# Designing a minibinder for an abortive phage resistance protein

A tryptophan sits on a helix of the target, a bacterial abortive phage resistance protein, with a leucine, two phenylalanines and several charged side chains nearby. A 63-residue minibinder faces this site with two helices and their connecting loop. All structures and changes in binding described here are computed, not measured.

Target sequence: MGTDDLHHKRKRQKEDGYDRSGANRRPKRERFLIVCEGEKTEPNYFRAFPVKTDVIDLDIQGEGKNTLSLVKEAVRLQEQAADRGTPYVQVWCVFDRDSFSKDQFNEAIALCERKRIRYAFTNEAFELWYLLHFAFVDTALSRDQYKDKLSEYLCQEYRKADPGIYALLAELGNQHLAIRWAKELRKFHFHRDGKHDPCMQNPSTTVHELVDILNQYLIDEE

Starting binder: MKNKFILIILKKELKYLDKQMEKHLNIQEKSGKFTKDEIEKTAKNQAKRVIVKHAILLIKKQL

A model of the two together, with the target as the first chain:
């Protein structure tokens, strides 16, 4: 049963001299890192996804930093996990376009590409993703307009960082529709501009790409 | 008593709206196109759906 060398191998472990327990645990769960610009808003949404925790390890960090600083922190966490022997299979940065320069945005994207970090961005605010669960939005909205429209659709005051926001959207909204409308917004801008330029496309979001991935790990509910 | 009857009607309407939305989304998925007309149809359907879901929620809280 427990063996080690020429013909007990295929295996190894731990106080038993021949088994390599640390190496055998790493491929068991896929580790995802999601680093969010907001300290609570985006983390509360993503933490609420009912994923199969025996299949995926979802590590969500709310940094309170923007753009390039956010990506640098994601790089640090990515490298730290690799150094510990528990690397992430995917690393995502989630941020809004709103108050950074084009140069900082471009620099952040270049760093993501060099470090194999993916990004989910929203122009102009993450609340566009929420609003797409209820309505197709093709015009730029102010922060007050997002709050007012969401409050109307939720039939209660929209509170930034509401820990129940995922459940409210699932109950009252339509996530499948939000994904399709987010894709269509991207096509709209591509047809008009000839290229994908999320920095200049308002409104637009790529949050649906991360949501599509997380949806592959949802528990089976009956 | 009146509220339970209204709830039955609203649940039937919700089921109809969900079927129609599924049809719209399947057509868009197969065609690869999302025309302005289809955006309007799905937006109208979802707006009705939101109203129906709110009405159901309010009635359930009173039962």
């Amino acid at each position: 049963m427990g063996t080690d060398d020429l013909h007990h191998k295929r295996k190894r472990q731990k106080e038993d001299g021949y088994d390599r327990s640390g190496a055998n645990r790493r491929p068991k769960r896929e580790r995802f890192l999601i680093v969010c610009e907001g300290e609570k808003t985006e983390p509360n949404y993503f933490r609420a996804f009912p994923v199969k925790t025996d299949v995926i390890d979802l590590d969500i960090q709310g940094e309170g930093k923007n753009t390039l600083s956010l990506v640098k922190e994601a790089v640090r966490l990515q490298e730290q996990a690799a150094d510990r022997g528990t690397p992430y299979v995917q690393v995502w940065c989630v941020f809004d376009r709103d108050s950074f320069s084009k140069d900082q945005f471009n620099e952040a994207i270049a760093l993501c590409e060099r470090k194999r970090i993916r990004y989910a961005f929203t122009n102009e605010a993450f609340e566009l993703w929420y609003l797409l669960h209820f309505a197709f939005v093709d015009t730029a909205l102010s922060r007050d307009q997002y709050k007012d429209k969401l409050s109307e659709y939720l039939c209660q005051e929209y509170r930034k960082a509401d820990p129940g926001i995922y459940a409210l959207l699932a109950e009252l909204g339509n996530q499948h529709l939000a994904i399709r409308w987010a894709k269509e917004l991207r096509k709209f801008h591509f047809h008009r501009d000839g290229k994908h330029d999320p920095c200049m496309q308002n409104p637009s979001t790529t949050v649906h790409e991360l949501v599509d991935i997380l949806n592959q790990y949802l528990i089976d509910e009956e | 008593m009146k509220n339970k009857f209204i709830l039955i009607i609203l649940k039937k309407e919700l089921k109809y709206l969900d079927k129609q939305m599924e049809k719209h989304l399947n057509i868009q998925e197969k065609s690869g196109k999302f025309t302005k007309d289809e955006i309007e149809k799905t937006a109208k359907n979802q707006a009705k759906r939101v109203i129906v879901k709110h009405a159901i929620l309010l009635i359930k809280k009173q039962l």

The binder's first helix lies against target His176, Leu177 and Arg180, its loop meets Trp181 and Glu184, and its second helix runs from Phe136 toward Cys155. Throughout, residues numbered up to 63 are the binder's, and those above 130 are the target's. Each variant is made from, and compared with, the best design so far, called the reference.

## 1. Gln46Tyr

Would the Gln46Tyr variant be preferred over the starting design for engaging the target? No, the starting design is predicted to bind far better. Gln46, on the second helix, hydrogen-bonds to the backbone of target His133 and rests against Phe134 and Leu177. With tyrosine, no reliable binding arrangement emerges. The rigid ring probably cannot reproduce that bond in the space available.

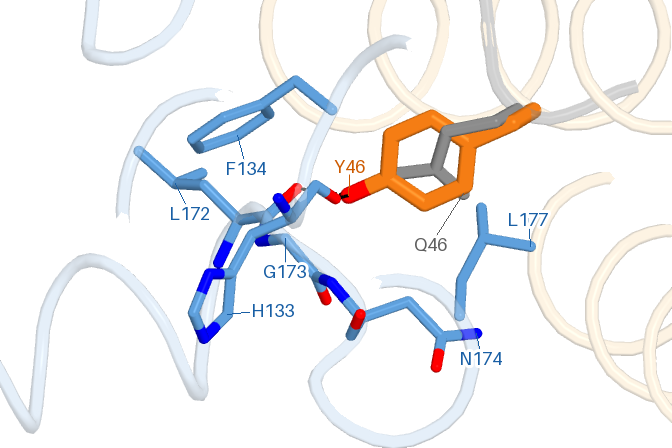
Gln46Tyr, with the old side chain gray, the new one orange and target residues, including His133, Phe134 and Leu177, blue. In every panel, a dashed line is a polar contact in that particular model; only those that persist from model to model count as bonds in the text.

## 2. Gln28Tyr

What is the expected outcome of Gln28Tyr? Binding is predicted to improve. Gln28, on the first helix, only grazes target Arg180. Tyrosine lies against Arg180 and Glu184 and hydrogen-bonds to Lys187, although binder Lys53 loses its packing against Glu171. A ring with a polar tip plausibly suits these long, charged side chains. This variant becomes the reference.

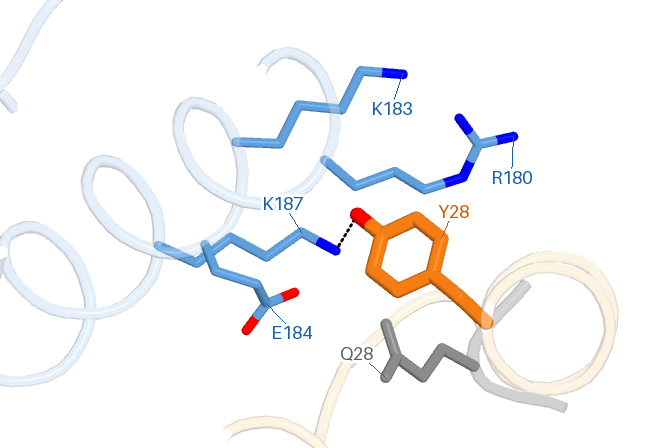
Gln28Tyr with target Arg180, Lys183, Glu184 and Lys187.

## 3. Gly32Ser

Were the binder to carry Gly32Ser, how would it fare? It is predicted to be on par with the reference. The loop glycine's backbone hydrogen bond to target Lys187 gives way to a glancing contact. Binder Tyr28 and Phe34 also lose contacts, while Thr42 gains one with Trp181, perhaps in compensation. Glycine stays.

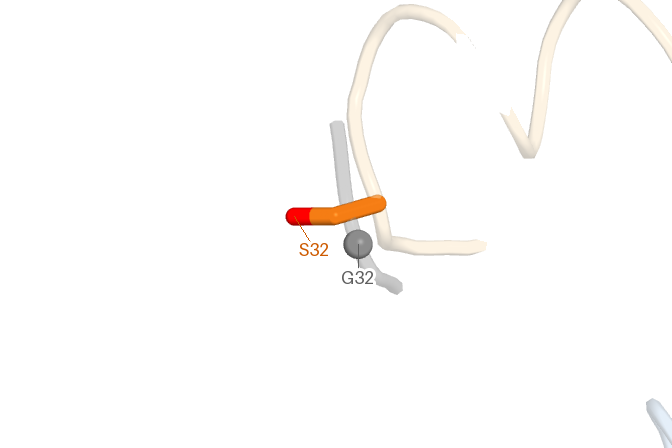
Gly32Ser, with no target residue near enough to be drawn.

## 4. Met21Ser/Gln46Tyr

Is Met21Ser/Gln46Tyr a gain or a loss for binding? Seemingly a large loss, as modelled. The replacements remove the first-helix methionine touching target Leu177 and the glutamine bonded to His133, and the binder can no longer be placed with confidence. Gln46Tyr was already damaging alone, so serine's effect cannot be judged. Neither is kept.

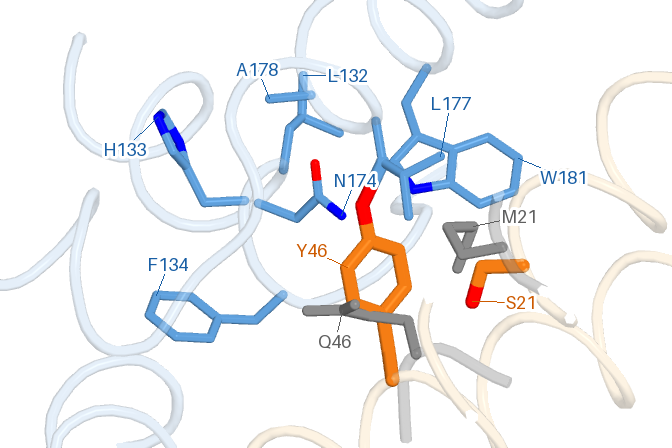
Met21Ser/Gln46Tyr with target His133, Phe134, Leu177 and Trp181.

## 5. Ile39Leu/Ala43Met

Does Ile39Leu/Ala43Met improve, impair or maintain binding? It greatly improves predicted binding. On the second helix, Leu39 keeps isoleucine's contact with target Phe136, while position 43 shifts from Trp181 to Phe136. Binder Thr42 now meets Leu177 and Trp181, and Tyr28 reaches Lys183, though Phe34 leaves Trp181. Fuller coverage of this hydrophobic patch may explain the gain, but neither replacement can be credited alone. Both enter the reference.

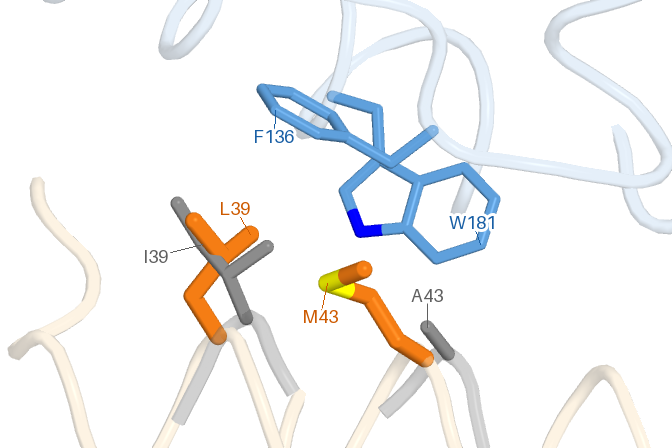
Ile39Leu/Ala43Met with target Phe136 and Trp181.

## 6. Met43Tyr

Would Met43Tyr be preferred over the reference? No, the reference binds far better in the prediction and is retained. Both side chains touch target Phe136, so the contacts do not explain the drop. Possibly flexible methionine settles where a stiff, polar-tipped ring cannot.

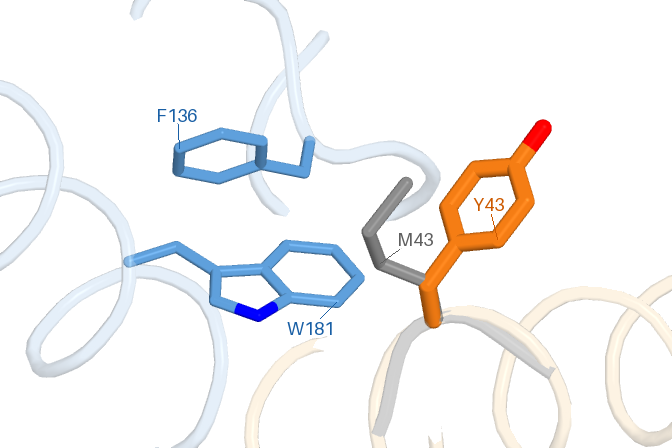
Met43Tyr with target Phe136 and Trp181.

## 7. Phe34Tyr

What should be expected of Phe34Tyr? Sharply diminished binding is predicted. The loop's ring keeps target Glu184 but trades Arg180 for Trp181. Binder Leu39 and Met43 also gain Trp181, yet Leu25 and Thr42 lose Leu177, and Tyr28 loses its packing against Glu184. The added hydroxyl may be hard to accommodate, shifting the ring and its neighbours. The reference stands.

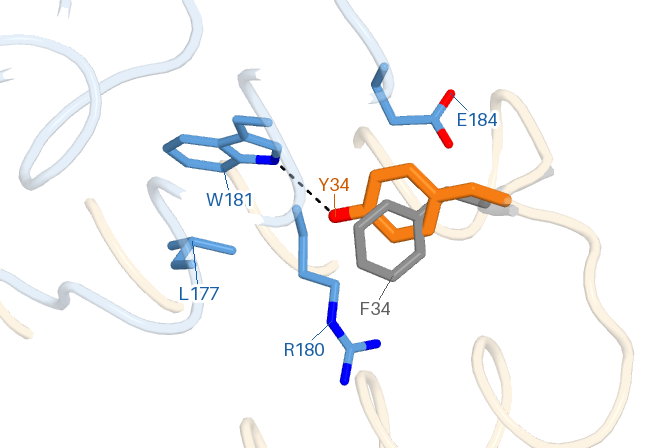
Phe34Tyr with target Leu177, Arg180, Trp181 and Glu184.

## 8. Gln46Arg

How would a binder carrying Gln46Arg fare? Far worse than the reference, by prediction. Glutamine bonds to the backbone of target His133 while nestled among Phe134, Leu177 and Trp181, whereas arginine yields no dependable complex. As with tyrosine, the likely problem is a larger side chain in a snug site, here with a charge to bury too. Glutamine stays.

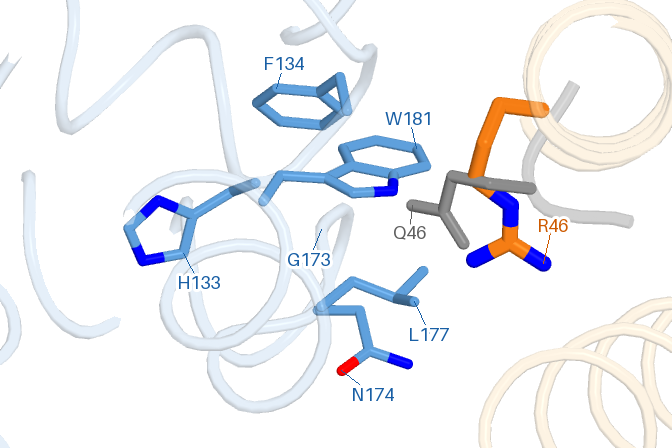
Gln46Arg with target His133, Phe134, Leu177 and Trp181.

## 9. Val50Ala

Would you call Val50Ala a gain or a loss? It is a predicted loss. Either residue touches target Tyr153 from the second helix, and binder Phe34 even gains Leu177 and Trp181, so the contacts offer no clear cause. Alanine presumably covers less of the tyrosine ring. Valine is retained.

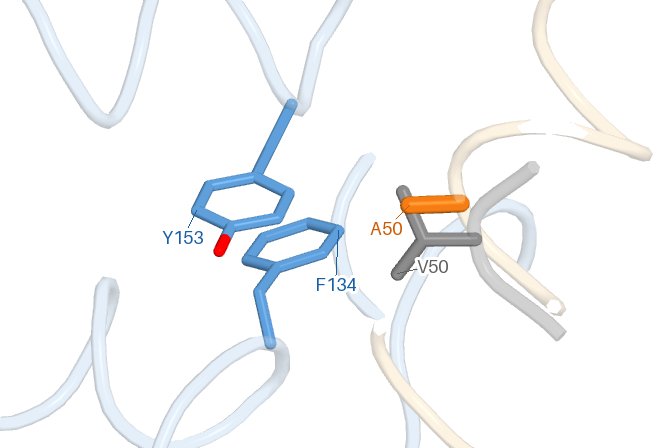
Val50Ala with target Phe134 and Tyr153.

## 10. Thr42Ala

Is Thr42Ala likely to improve, impair or maintain binding? It severely impairs computed binding. Thr42, on the second helix, sits against target Leu177 and Trp181 and hydrogen-bonds to the latter. Alanine, lacking the hydroxyl and a methyl group, merely brushes Trp181, and binder Tyr28 loses its packing against Glu184. New contacts from Leu39 and Met43 to Trp181 apparently cannot compensate. Threonine stays.

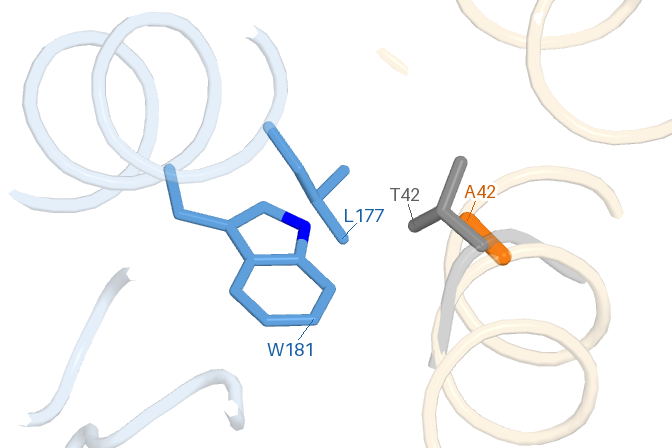
Thr42Ala with target Leu177 and Trp181.

## 11. Leu39Ile/Thr42Ile

Would Leu39Ile/Thr42Ile be favored for engaging the target? No, the reference is expected to bind far better. Ile42 still touches target Leu177 and Trp181 but cannot make threonine's hydrogen bond, and position 39 moves from Phe136 to Trp181. Binder Tyr28, Gln46 and Leu57 also lose contacts. The missing bond would fit the Thr42Ala result, though the replacements cannot be separated here. Both are dropped.

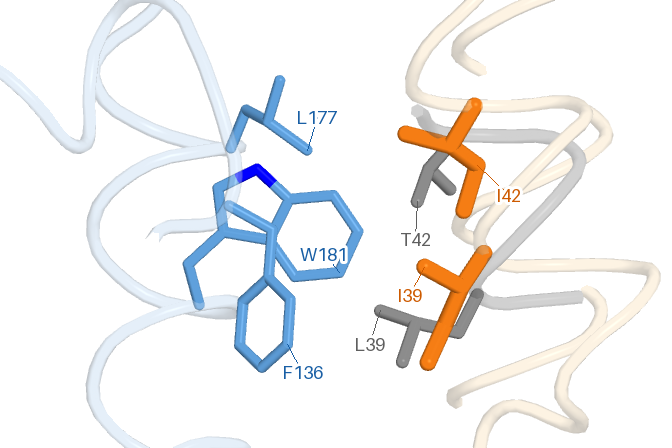
Leu39Ile/Thr42Ile with target Phe136, Leu177 and Trp181.

## 12. His54Asn

What is the expected outcome of His54Asn? Predicted binding is essentially unchanged. His54, late in the second helix, touches target Tyr153 and Cys155 and hydrogen-bonds to the Tyr153 backbone. Asparagine keeps only Cys155, which binder Leu57 no longer reaches. The lost contacts seem to contribute little. The reference keeps histidine.

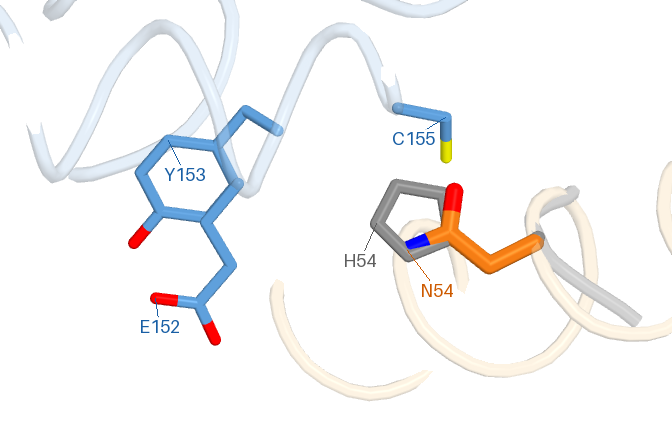
His54Asn with target Glu152, Tyr153 and Cys155.

## 13. Glu29Arg

Were the binder to carry Glu29Arg, how would it compare? It is modelled as binding worse than the reference. Glu29, on the first helix, forms a salt bridge with target Arg180. Arginine instead brings positive charges together, probably turning attraction into repulsion. Glutamate stays.

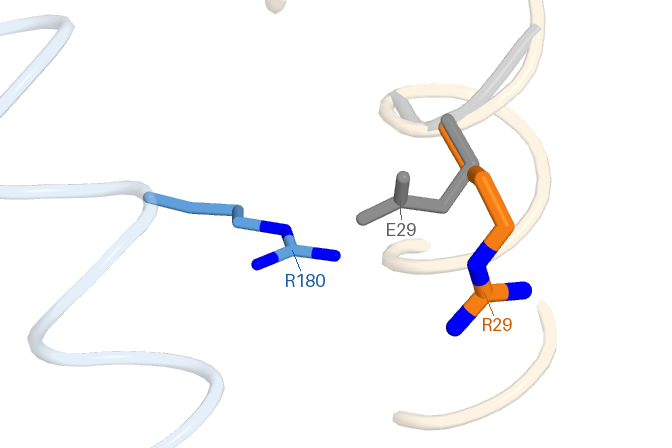
Glu29Arg with target Arg180.

## 14. Phe34Trp

Is Phe34Trp a gain or a loss for binding? Seemingly a gain, as computed. Tryptophan preserves the loop's contacts with target Arg180 and Glu184 and extends to Leu177. Binder Tyr28 recovers its hydrogen bond to Lys187, and Met43 gains Trp181. The broader ring plausibly covers more of the target helix, which suggests that tyrosine's trouble here is its hydroxyl rather than bulk. This variant becomes the reference.

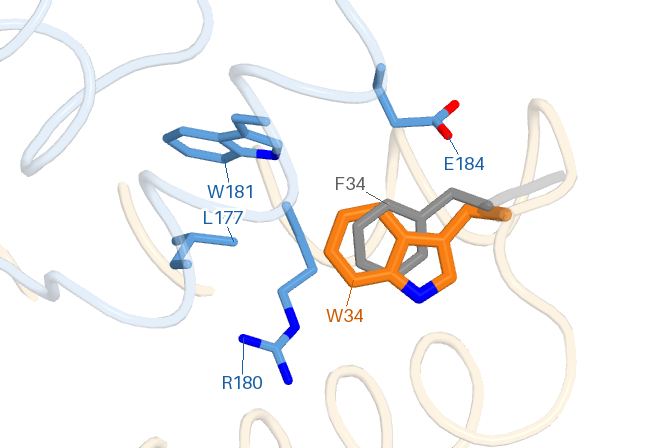
Phe34Trp with target Leu177, Arg180, Trp181 and Glu184.

## 15. Tyr28Ile/Arg49Ile

Does Tyr28Ile/Arg49Ile improve, impair or maintain binding? It greatly impairs predicted binding. Tyr28 lies across target Arg180, Lys183 and Glu184 and hydrogen-bonds to Glu184 and Lys187. Arg49, on the second helix, bonds to the backbones of Leu172 and Gly173. Neither isoleucine holds a lasting contact, and binder Leu25, Gly32 and Trp34 lose interactions too, although Lys53 gains a bond to Gly173. This variant alone cannot apportion the loss, and neither replacement is kept.

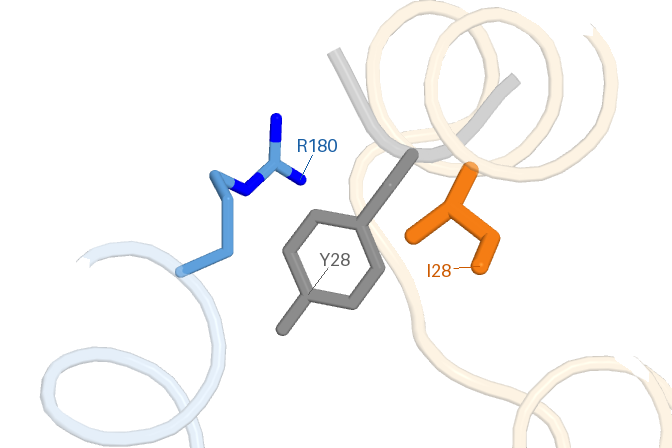
Tyr28Ile with target Arg180, the old binder being laid onto the new pose.

## 16. Met21Ile

Would Met21Ile be preferred over the reference? No, neither is predicted to bind better. Isoleucine meets target Leu177 as methionine does, suggesting that either hydrophobic shape serves. Binder Met43 loses Trp181 and Arg49 loses its bond to Leu172, at no evident cost. Methionine stays.

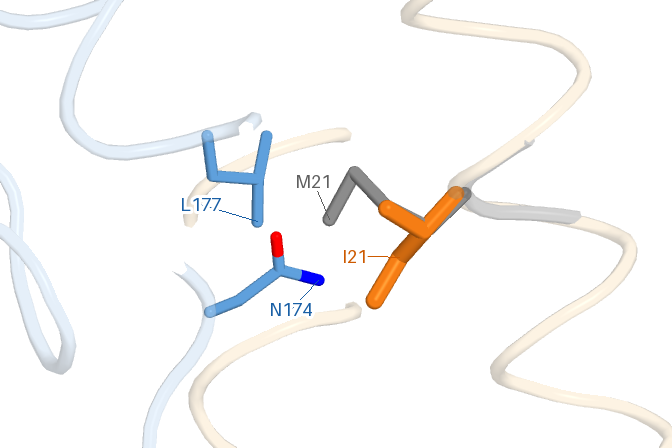
Met21Ile with target Asn174 and Leu177.

## 17. Arg49Ala

What should be expected of Arg49Ala? Modelled binding is about the same. Alanine gives up the bonds to the backbones of target Leu172 and Gly173, and binder Trp34 loses Leu177. Lys53 exchanges its packing and salt bridge with Glu171 for a bond to the Gly173 backbone, perhaps standing in for arginine. This points to Tyr28Ile as the main liability in variant 15, although isoleucine at 49 need not behave like alanine. The reference is unchanged.

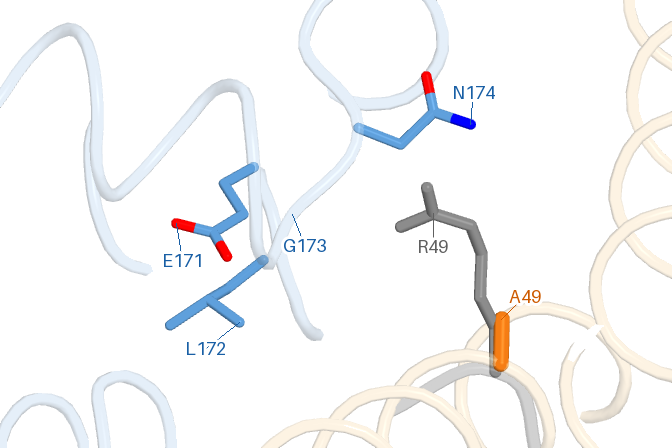
Arg49Ala with target Glu171, Leu172, Gly173 and Asn174.

## What the target wants from a binder

The best design is variant 14, carrying Gln28Tyr/Phe34Trp/Ile39Leu/Ala43Met. It is predicted to bind far better than the start, with a confidently modelled interface.

Final binder: MKNKFILIILKKELKYLDKQMEKHLNIYEKSGKWTKDELEKTMKNQAKRVIVKHAILLIKKQL

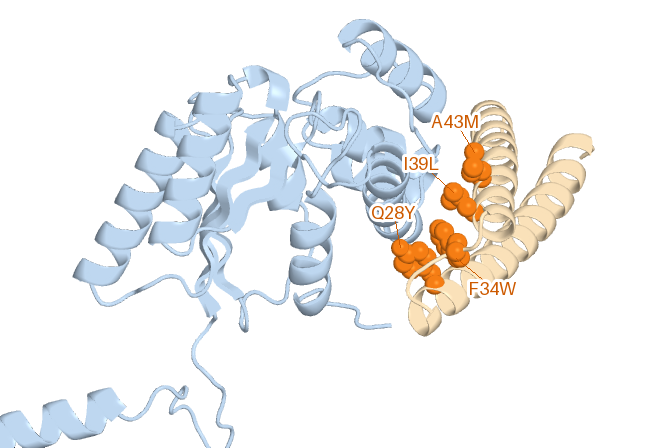
The final complex, with the target pale blue, the binder pale orange and side chains that differ from the start as orange spheres.

The predictions favor broad aromatic residues against the target helix from Leu177 to Lys187: tyrosine at 28 among the charged side chains, and tryptophan at 34. Nearby, they favor compact, neutral hydrogen-bonding residues, with Thr42 at target Trp181 and Gln46 at the His133 backbone. Leu39 and Met43 together suit Phe136, Val50 suits Tyr153, and Glu29 complements Arg180.

Isoleucine at 21, serine at 32, alanine at 49 and asparagine at 54 are each tolerated without predicted benefit. The predictions argue against tyrosine at 34 or 43, tyrosine or arginine at 46, a positive charge at 29, alanine at 50, and giving up the hydroxyl-bearing threonine at 42.